The target is a thioredoxin family protein from Bacillota.

Target sequence: MKEITYFYLKGCPYCRKADVLIERLIGENPHFADIPITKIEESENPEIAESYDYYYVPCLWIGQEKLHEGAPTKEQMRKALERALEE

Starting binder sequence: GERERIEKIFRSLAKVMSKRGKAPMREIWKETGVEDAEELIDLFVEYHEKRVSPDTAEAVKEMLREALSQN

Predicted complex (target, then binder):
């Protein structure tokens, strides 16, 4: 499986929704809990964040492959987690 | 007024937009001279439709219009 890098901002309502959706998806499929997710707050890590090409948070990556950017739906979060389980 | 509506646009964007995204938005406003908040939203969405998914651009458009309707 692959590691997800997850950029967020404190106070972002889309990021709060993504967190809730990911938690629900893990409850539905426990294999999602095995995925390493590194959460990075952009304002605290500007140099790291600047090396990734994104405009909106939440933004999810595997390496330099962008999985998601912006307001999330449950299906979008499921696809991102499924992508991380692929070999 | 219209200035307050435009300030609402930028405050709303600041909650969800990266530093990389915010700088072009102020530049677009400065260069176009647009004074109508609804027109400014359309310009911002057009800029990002080339750079983010259509779903992301539409969600931001809806968020900004909702913020303005609360005048």
């Amino acid at each position: 499986m692959k590691e997800i890098t997850y950029f967020y901002l404190k106070g972002c309502p889309y990021c709060r929704k993504a967190d809730v959706l990911i938690e629900r998806l893990i409850g539905e499929n426990p294999h999602f809990a095995d995925i390493p997710i590194t959460k990075i707050e952009e304002s605290e890590n500007p140099e790291i964040a600047e090396s990734y090409d994104y405009y909106y948070v939440p933004c999810l990556w595997i390496g330099q492959e962008k999985l998601h950017e912006g307001a999330p739906t449950k299906e979008q979060m499921r696809k991102a987690l499924e992508r991380a389980l692929e070999e | 007024g219209e200035r307050e509506r435009i300030e609402k646009i930028f405050r709303s964007l600041a909650k969800v937009m990266s530093k990389r995204g915010k700088a072009p938005m102020r530049e677009i406003w400065k260069e176009t001279g647009v004074e109508d908040a609804e027109e400014l939203i359309d310009l911002f969405v057009e800029y990002h439709e080339k750079r983010v998914s259509p779903d992301t651009a539409e969600a931001v458009k809806e968020m900004l219009r909702e913020a303005l309707s609360q005048n």

All structures and outcomes described here were computed with a structural model, so they are plausible predictions that no experiment has checked.

## Step 1: Met17, His48 and Val60

According to the model, changing Met17 to Gly, His48 to Asn and Val60 to Ala likely weakened binding greatly. All three binder residues had rested against target Tyr56, with His48 also hydrogen bonding to it, and the variant could not be placed reliably. Shortening them together probably dismantled the ring's surroundings. The starting design remained the parent sequence.

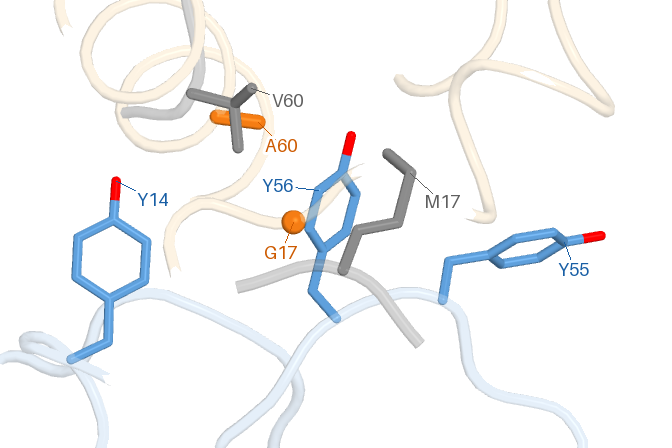
Met17 to Gly and Val60 to Ala, laid onto the parent's pose, with old side chains gray, new ones orange, and target Tyr14, Tyr55 and Tyr56 blue. Here and below, any dashes link polar atoms that lie close in one sampled model; the discussion ignores those that don't recur across predictions.

## Step 2: Val60 and Ser69

Within the binder, Val60 to Ala and Ser69 to Ala left predicted affinity about the same and were not kept. Ala60 still reached target Tyr56, and binder position 69 had no lasting contact either way. Ala60 alone therefore seemed unlikely to explain step 1.

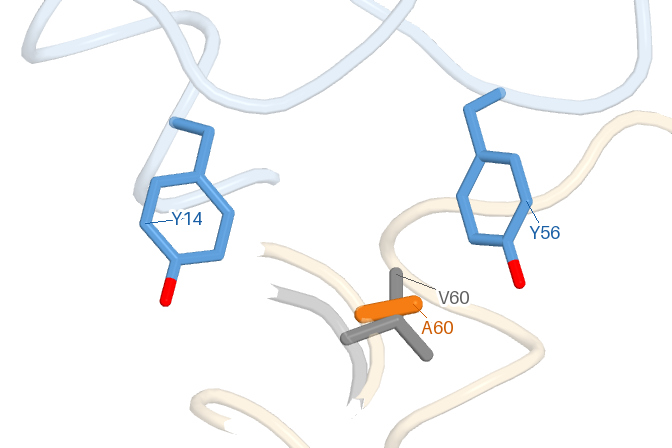
Val60 to Ala beside target Tyr14 and Tyr56.

## Step 3: Val52 and Ala59

Applied to the parent sequence, Val52 to Pro and Ala59 to Leu were predicted to disfavor binding strongly and were discarded. Val52 had lain against target Tyr56, while Ala59 grazed target Tyr14 and Ala71. No convincing complex emerged. Proline may have disrupted the binder's third helix, although the larger leucine could also have contributed.

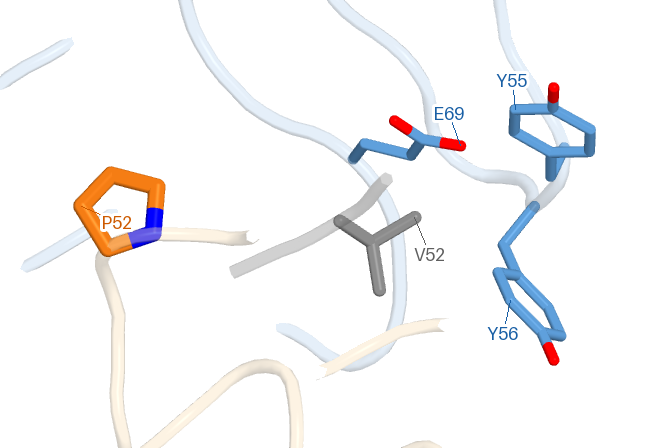
Val52 to Pro, laid onto the parent's pose, with target Tyr55, Tyr56 and Glu69.

## Step 4: Gly21 and Tyr47

The variant with Gly21 to Ile and Tyr47 to Phe was dropped as a weaker predicted binder. Both original residues had only brushed target Tyr55, and the variant's placement was uncertain, so the contacts offered little explanation.

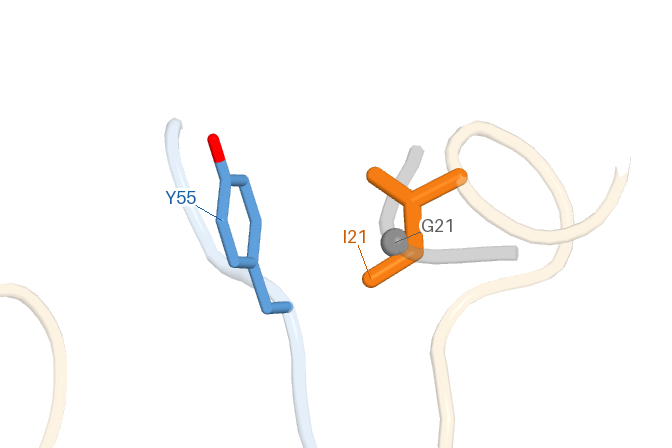
Gly21 to Ile near target Tyr55.

## Step 5: Arg20

Arg20 to Lys fell far short of the parent sequence in the model and was rejected. The arginine had formed a salt bridge with target Asp53, hydrogen bonded to the backbone of target Glu50 and leaned on target Tyr55. Lysine gave no dependable binding geometry, which suggested that positive charge alone was not what this position needed.

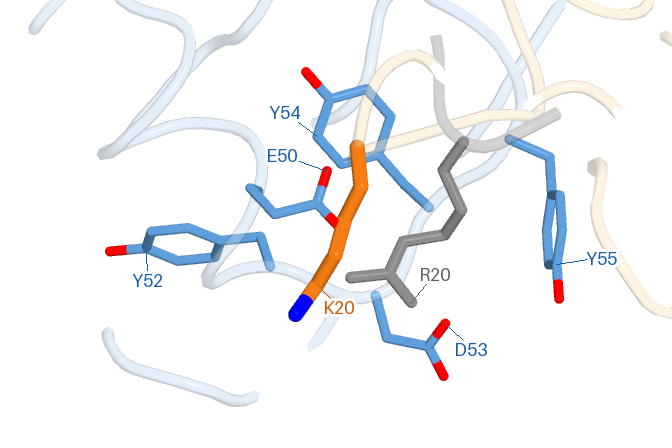
Arg20 to Lys, laid onto the parent's pose, near target Glu50, Asp53 and Tyr55.

## Step 6: Pro24

For Pro24 to Val, binding was expected to be much stronger than the parent's. Proline, in the binder's second helix, had made no consistent contact, whereas valine settled against target Tyr55. A compact hydrophobic group suits an aromatic ring, and removing proline may also have steadied the helix. This variant became the parent sequence.

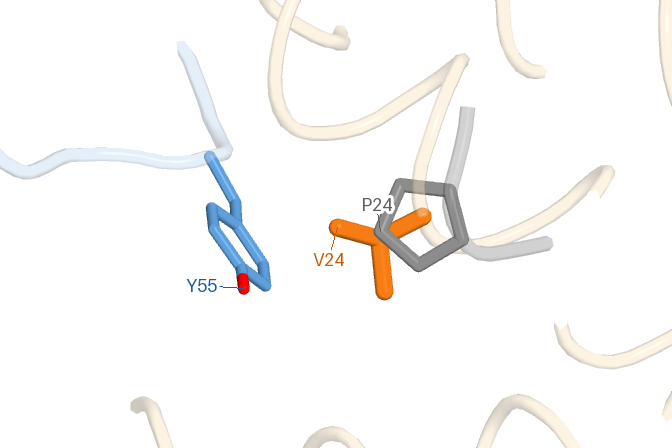
Pro24 to Val beside target Tyr55.

## Step 7: Val60 and Met63

The model indicated that Val60 to Thr with Met63 to Tyr likely enhanced binding, and both were kept. In the fourth helix, Thr60 retained a backbone hydrogen bond to target Tyr14 and traded contact with target Tyr56 for a side-chain hydrogen bond to Tyr14. Met63 had only skimmed that same Tyr14, while Tyr63 lay against target Pro13, a favorable pairing of rings. Either substitution could have supplied the gain.

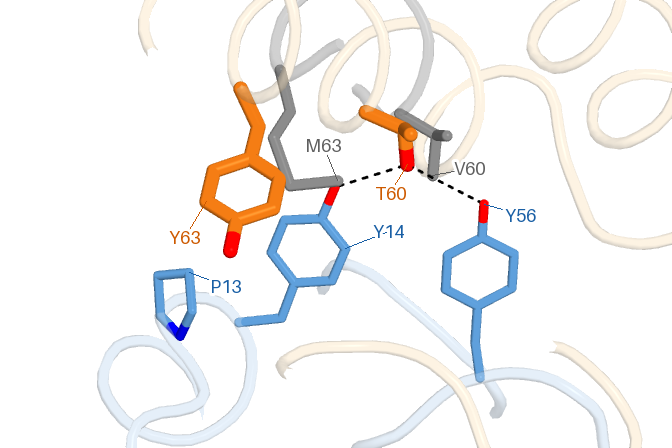
Val60 to Thr and Met63 to Tyr with target Pro13, Tyr14 and Tyr56.

## Step 8: Met17 and Arg20

Changing Met17 to Lys and Arg20 to Thr sharply decreased the binder's computed affinity, so neither was kept. Met17, in a loop, had covered target Tyr55 and Tyr56, and Arg20 had engaged target Glu50, Asp53 and Tyr55. The variant had no trustworthy pose. A charge against the tyrosines may have been costly, but its effect could not be separated from replacing the arginine.

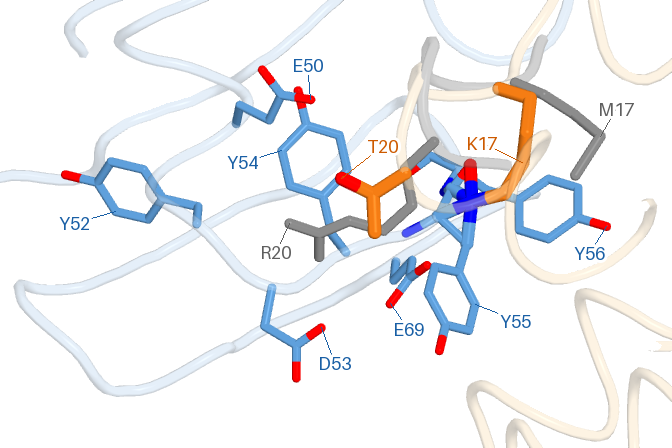
Arg20 to Thr and Met17 to Lys near target Glu50, Asp53, Tyr55 and Tyr56.

## Step 9: Thr60, Tyr63 and Arg65

Introduced together, Thr60 to Val, Tyr63 to Met and Arg65 to Lys disfavored modelled binding and were set aside. Val60 regained target Tyr56, but the side-chain hydrogen bond to target Tyr14 and the packing against target Pro13 disappeared, and binder Val52 lost target Glu69. Position 65 stayed off the interface, so this near reversal supported the reading of step 7.

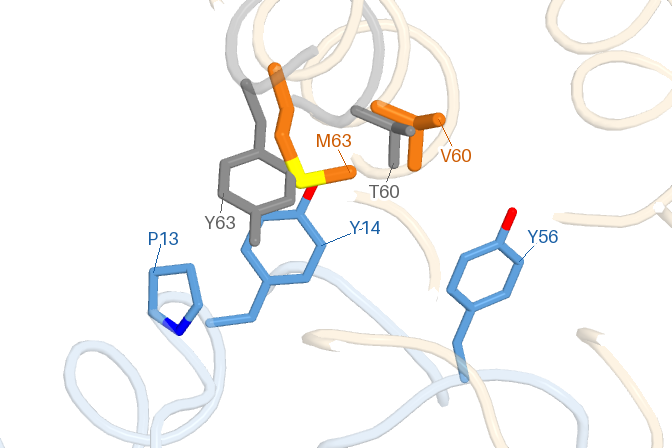
Thr60 to Val and Tyr63 to Met with target Pro13, Tyr14 and Tyr56.

## Step 10: Val52, Ala59 and Thr60

The variant carrying Val52 to Phe, Ala59 to Glu and Thr60 to His was predicted to bind worse and was dropped. Phe52 kept valine's partners, and Glu59 and His60 both reached target Tyr14 and Ala71. However, binder Tyr63 shifted from target Pro13 to Tyr14, binder Asp55 lost its hydrogen bond to target Gln76, and binder Thr56 left target Tyr56. The added bulk may have displaced the fourth helix.

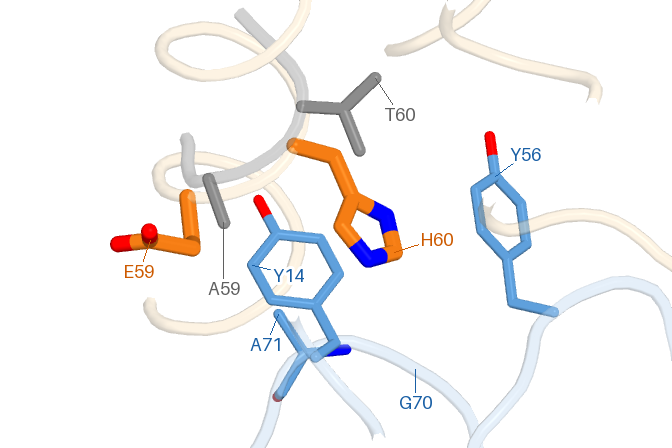
Thr60 to His and Ala59 to Glu with target Tyr14, Tyr56, Gly70 and Ala71.

## Step 11: Arg20 and Ala59

Arg20 to Leu with Ala59 to Asp underperformed the parent sequence in the predictions and was not adopted. Leucine still touched target Tyr55 but lost the polar links to target Glu50 and Asp53. Asp59 added target Ala71 to its contact with target Tyr14, while binder Tyr47 gained target Tyr55 and binder Thr56 lost target Gly70. Neither substitution could be blamed alone.

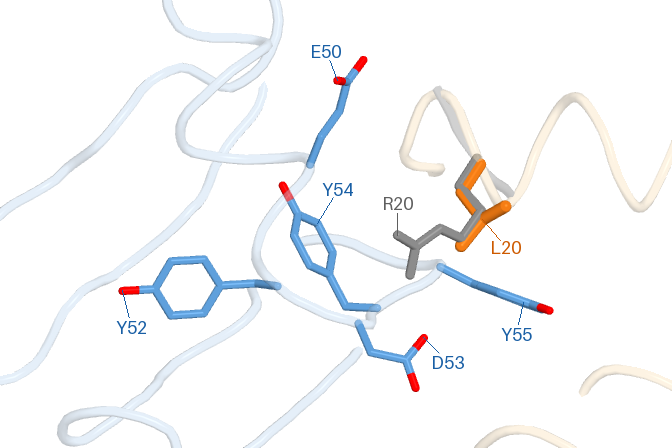
Arg20 to Leu near target Glu50, Asp53 and Tyr55.

## Step 12: Lys15 and Arg20

With Lys15 to Leu and Arg20 to Glu, expected binding was on par with the parent sequence, which stayed in place. Position 15 remained in glancing contact around target Gly11 and Cys12. Glu20 lost the links to target Glu50 and Asp53 and scarcely reached target Tyr55. The contacts did not explain why charge reversal was tolerated here when lysine alone was not, but the salt bridge was apparently dispensable in this setting.

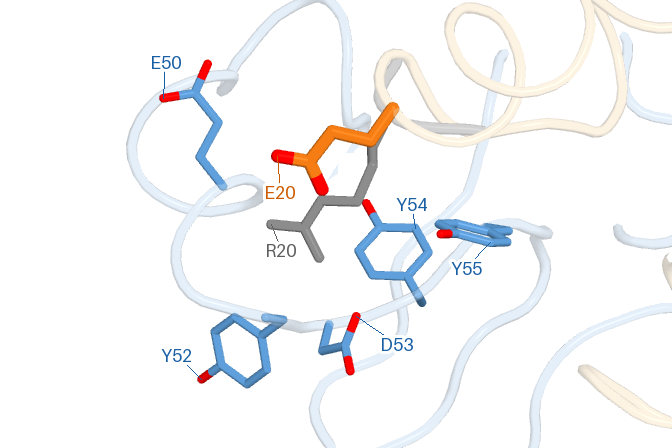
Arg20 to Glu near target Glu50, Asp53 and Tyr55.

## Step 13: Glu27 and His48

By the model's account, Glu27 to Arg and His48 to Ile likely improved binding, giving a new parent sequence. Position 27 made no persistent contact. Ile48 gave up histidine's hydrogen bond to target Tyr56 but stayed against the ring, suggesting that nonpolar contact sufficed there. Binder Tyr47 gained target Tyr55, while binder Val16 lost target Pro13 and binder Thr60 lost its hydrogen bonds to target Tyr14. These mixed changes left the source of the gain unclear.

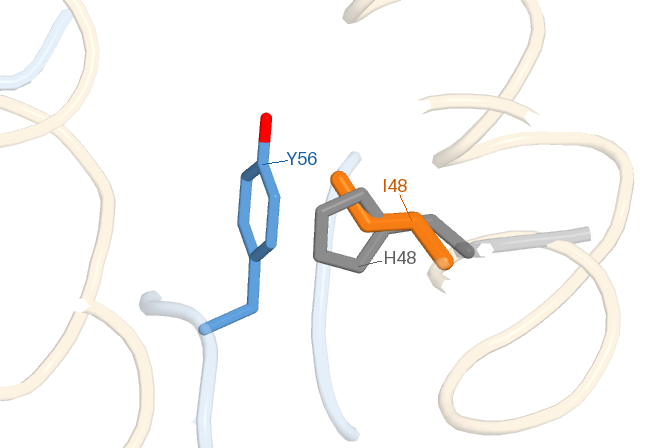
His48 to Ile beside target Tyr56.

## Step 14: Val16, Arg20 and Thr56

Together, Val16 to Trp, Arg20 to Trp and Thr56 to Glu greatly lowered predicted affinity and were rejected. Val16 had nestled among target Cys12, Tyr14 and Tyr56, pairing its backbone with target Val57. Binder Thr56 had contacted target Tyr56, Gly70 and Ala71, and Arg20 had held its usual partners. The model could not settle on a complex. Tryptophan plausibly overfilled the site at 16, though any of the three could have contributed.

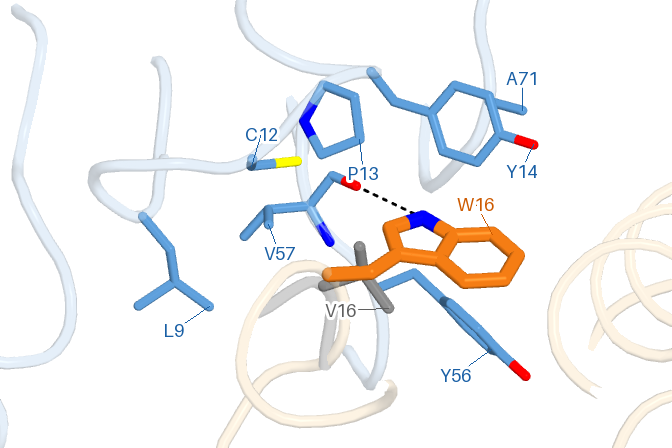
Val16 to Trp among target Cys12, Pro13, Tyr14, Tyr56 and Val57.

## Step 15: Ser12, Tyr47 and Arg51

Made in the parent sequence, Ser12 to Ala, Tyr47 to Ala and Arg51 to Lys favored predicted binding, and all were carried forward. Position 12 had no stable contact, and Ala47 gave up target Tyr55. Lys51 stayed against that tyrosine, losing salt bridges to target Asp53 and Glu69 but also a close approach to target Lys66. Reduced repulsion or alanine's preference for helices may have outweighed the losses.

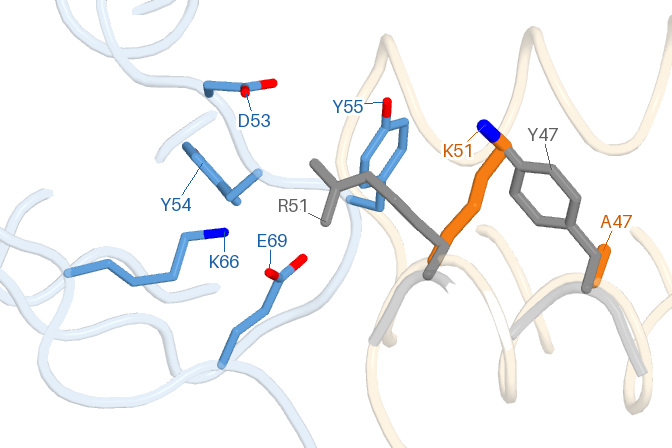
Arg51 to Lys and Tyr47 to Ala with target Asp53, Tyr55, Lys66 and Glu69.

## Step 16: Glu2 and Asp55

The variant with Glu2 to Gln and Asp55 to Asn brought no clear predicted gain or loss and was not retained. Position 2 lay off the interface. Binder position 55 exchanged a hydrogen bond to target Gln76 for one to the backbone of target Ala71, apparently an even trade.

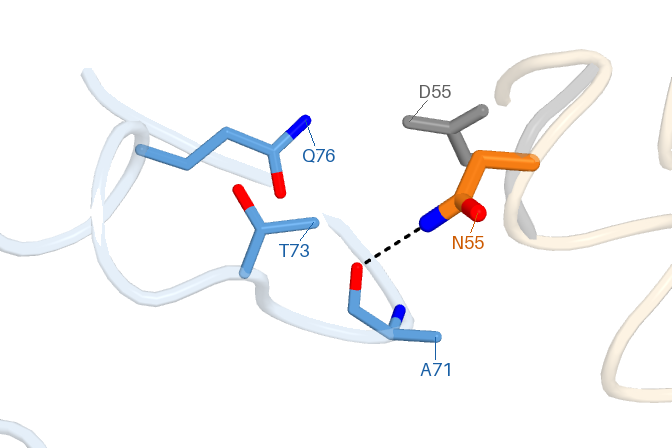
Asp55 to Asn with target Ala71, Thr73 and Gln76.

## Step 17: Val16, Ala59 and Thr60

The set Val16 to His, Ala59 to Lys and Thr60 to Phe fared far worse than the parent sequence in the model and was discarded. His16 kept valine's contacts and added target Pro13. Lys59 left target Tyr14 for Ala71, Phe60 replaced a hydrogen bond to target Tyr56 with packing, and binder Val52 lost that ring. Crowding or burial of the polar histidine may have been responsible.

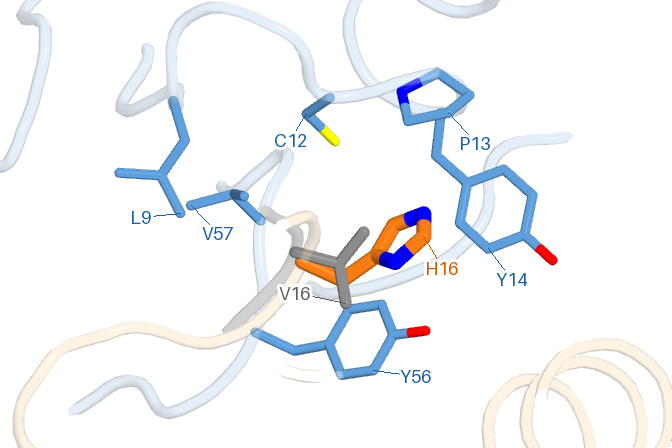
Val16 to His among target Cys12, Pro13, Tyr14, Tyr56 and Val57.

## Step 18: Ser18 and Asp55

For Ser18 to Asp with Asp55 to Leu, binding was expected to be weaker, and the parent sequence stood. Asp18 kept the backbone pairing with target Tyr55 but lost serine's side-chain hydrogen bonds to the backbone of target Tyr54 and Tyr55. It also sat near target Glu42, probably repelling it. Binder Lys19 lost its backbone hydrogen bond to that glutamate, binder Val16 lost target Cys12, and Leu55 could not hydrogen bond to target Gln76. Both substitutions may have carried a cost.

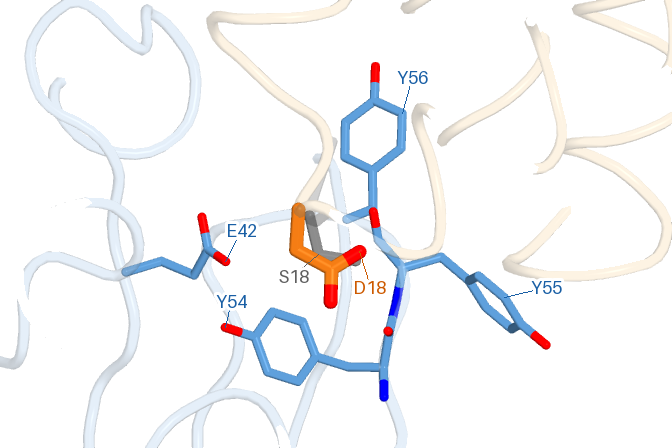
Ser18 to Asp with target Glu42, Tyr54, Tyr55 and Tyr56.

## What the predictions favor

The best design came from step 15 and was predicted to bind far better than the start, with a confidently modelled interface. It carried Ser12 to Ala, Pro24 to Val, Glu27 to Arg, Tyr47 to Ala, His48 to Ile, Arg51 to Lys, Val60 to Thr and Met63 to Tyr.

Final binder sequence: GERERIEKIFRALAKVMSKRGKAVMRRIWKETGVEDAEELIDLFVEAIEKKVSPDTAEATKEYLREALSQN

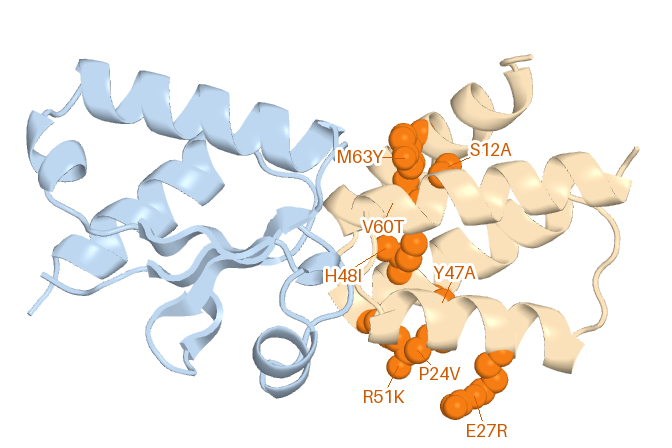
The whole final complex, with the target pale blue, the binder pale orange and side chains that differ from the start as orange spheres.

The predictions favored a binder that surrounds target Tyr55 and Tyr56 with nonpolar side chains, here Met17, Val24, Ile48 and Val52, helped by the long side chains of Arg20 and Lys51. Only Val24 was shown to help on its own. Compact Val16 and small, polar Ser18 paired their backbones with target Val57 and Tyr55. Along the binder's fourth helix, small residues at 56, 59 and 60 suited the surface around target Tyr14, Tyr56 and Ala71, alongside a hydrogen-bonding residue at binder position 55. Tyr63 helped together with Thr60, though it was not among the final contacts.

The predictions argued against stripping side chains from around target Tyr56, and against proline at binder positions 24 or 52, bulk at 16, 59 or 60, and an acid at 18, although most of these warnings came from combined substitutions. Arginine was the safest choice at binder position 20, for reasons that charge alone did not explain.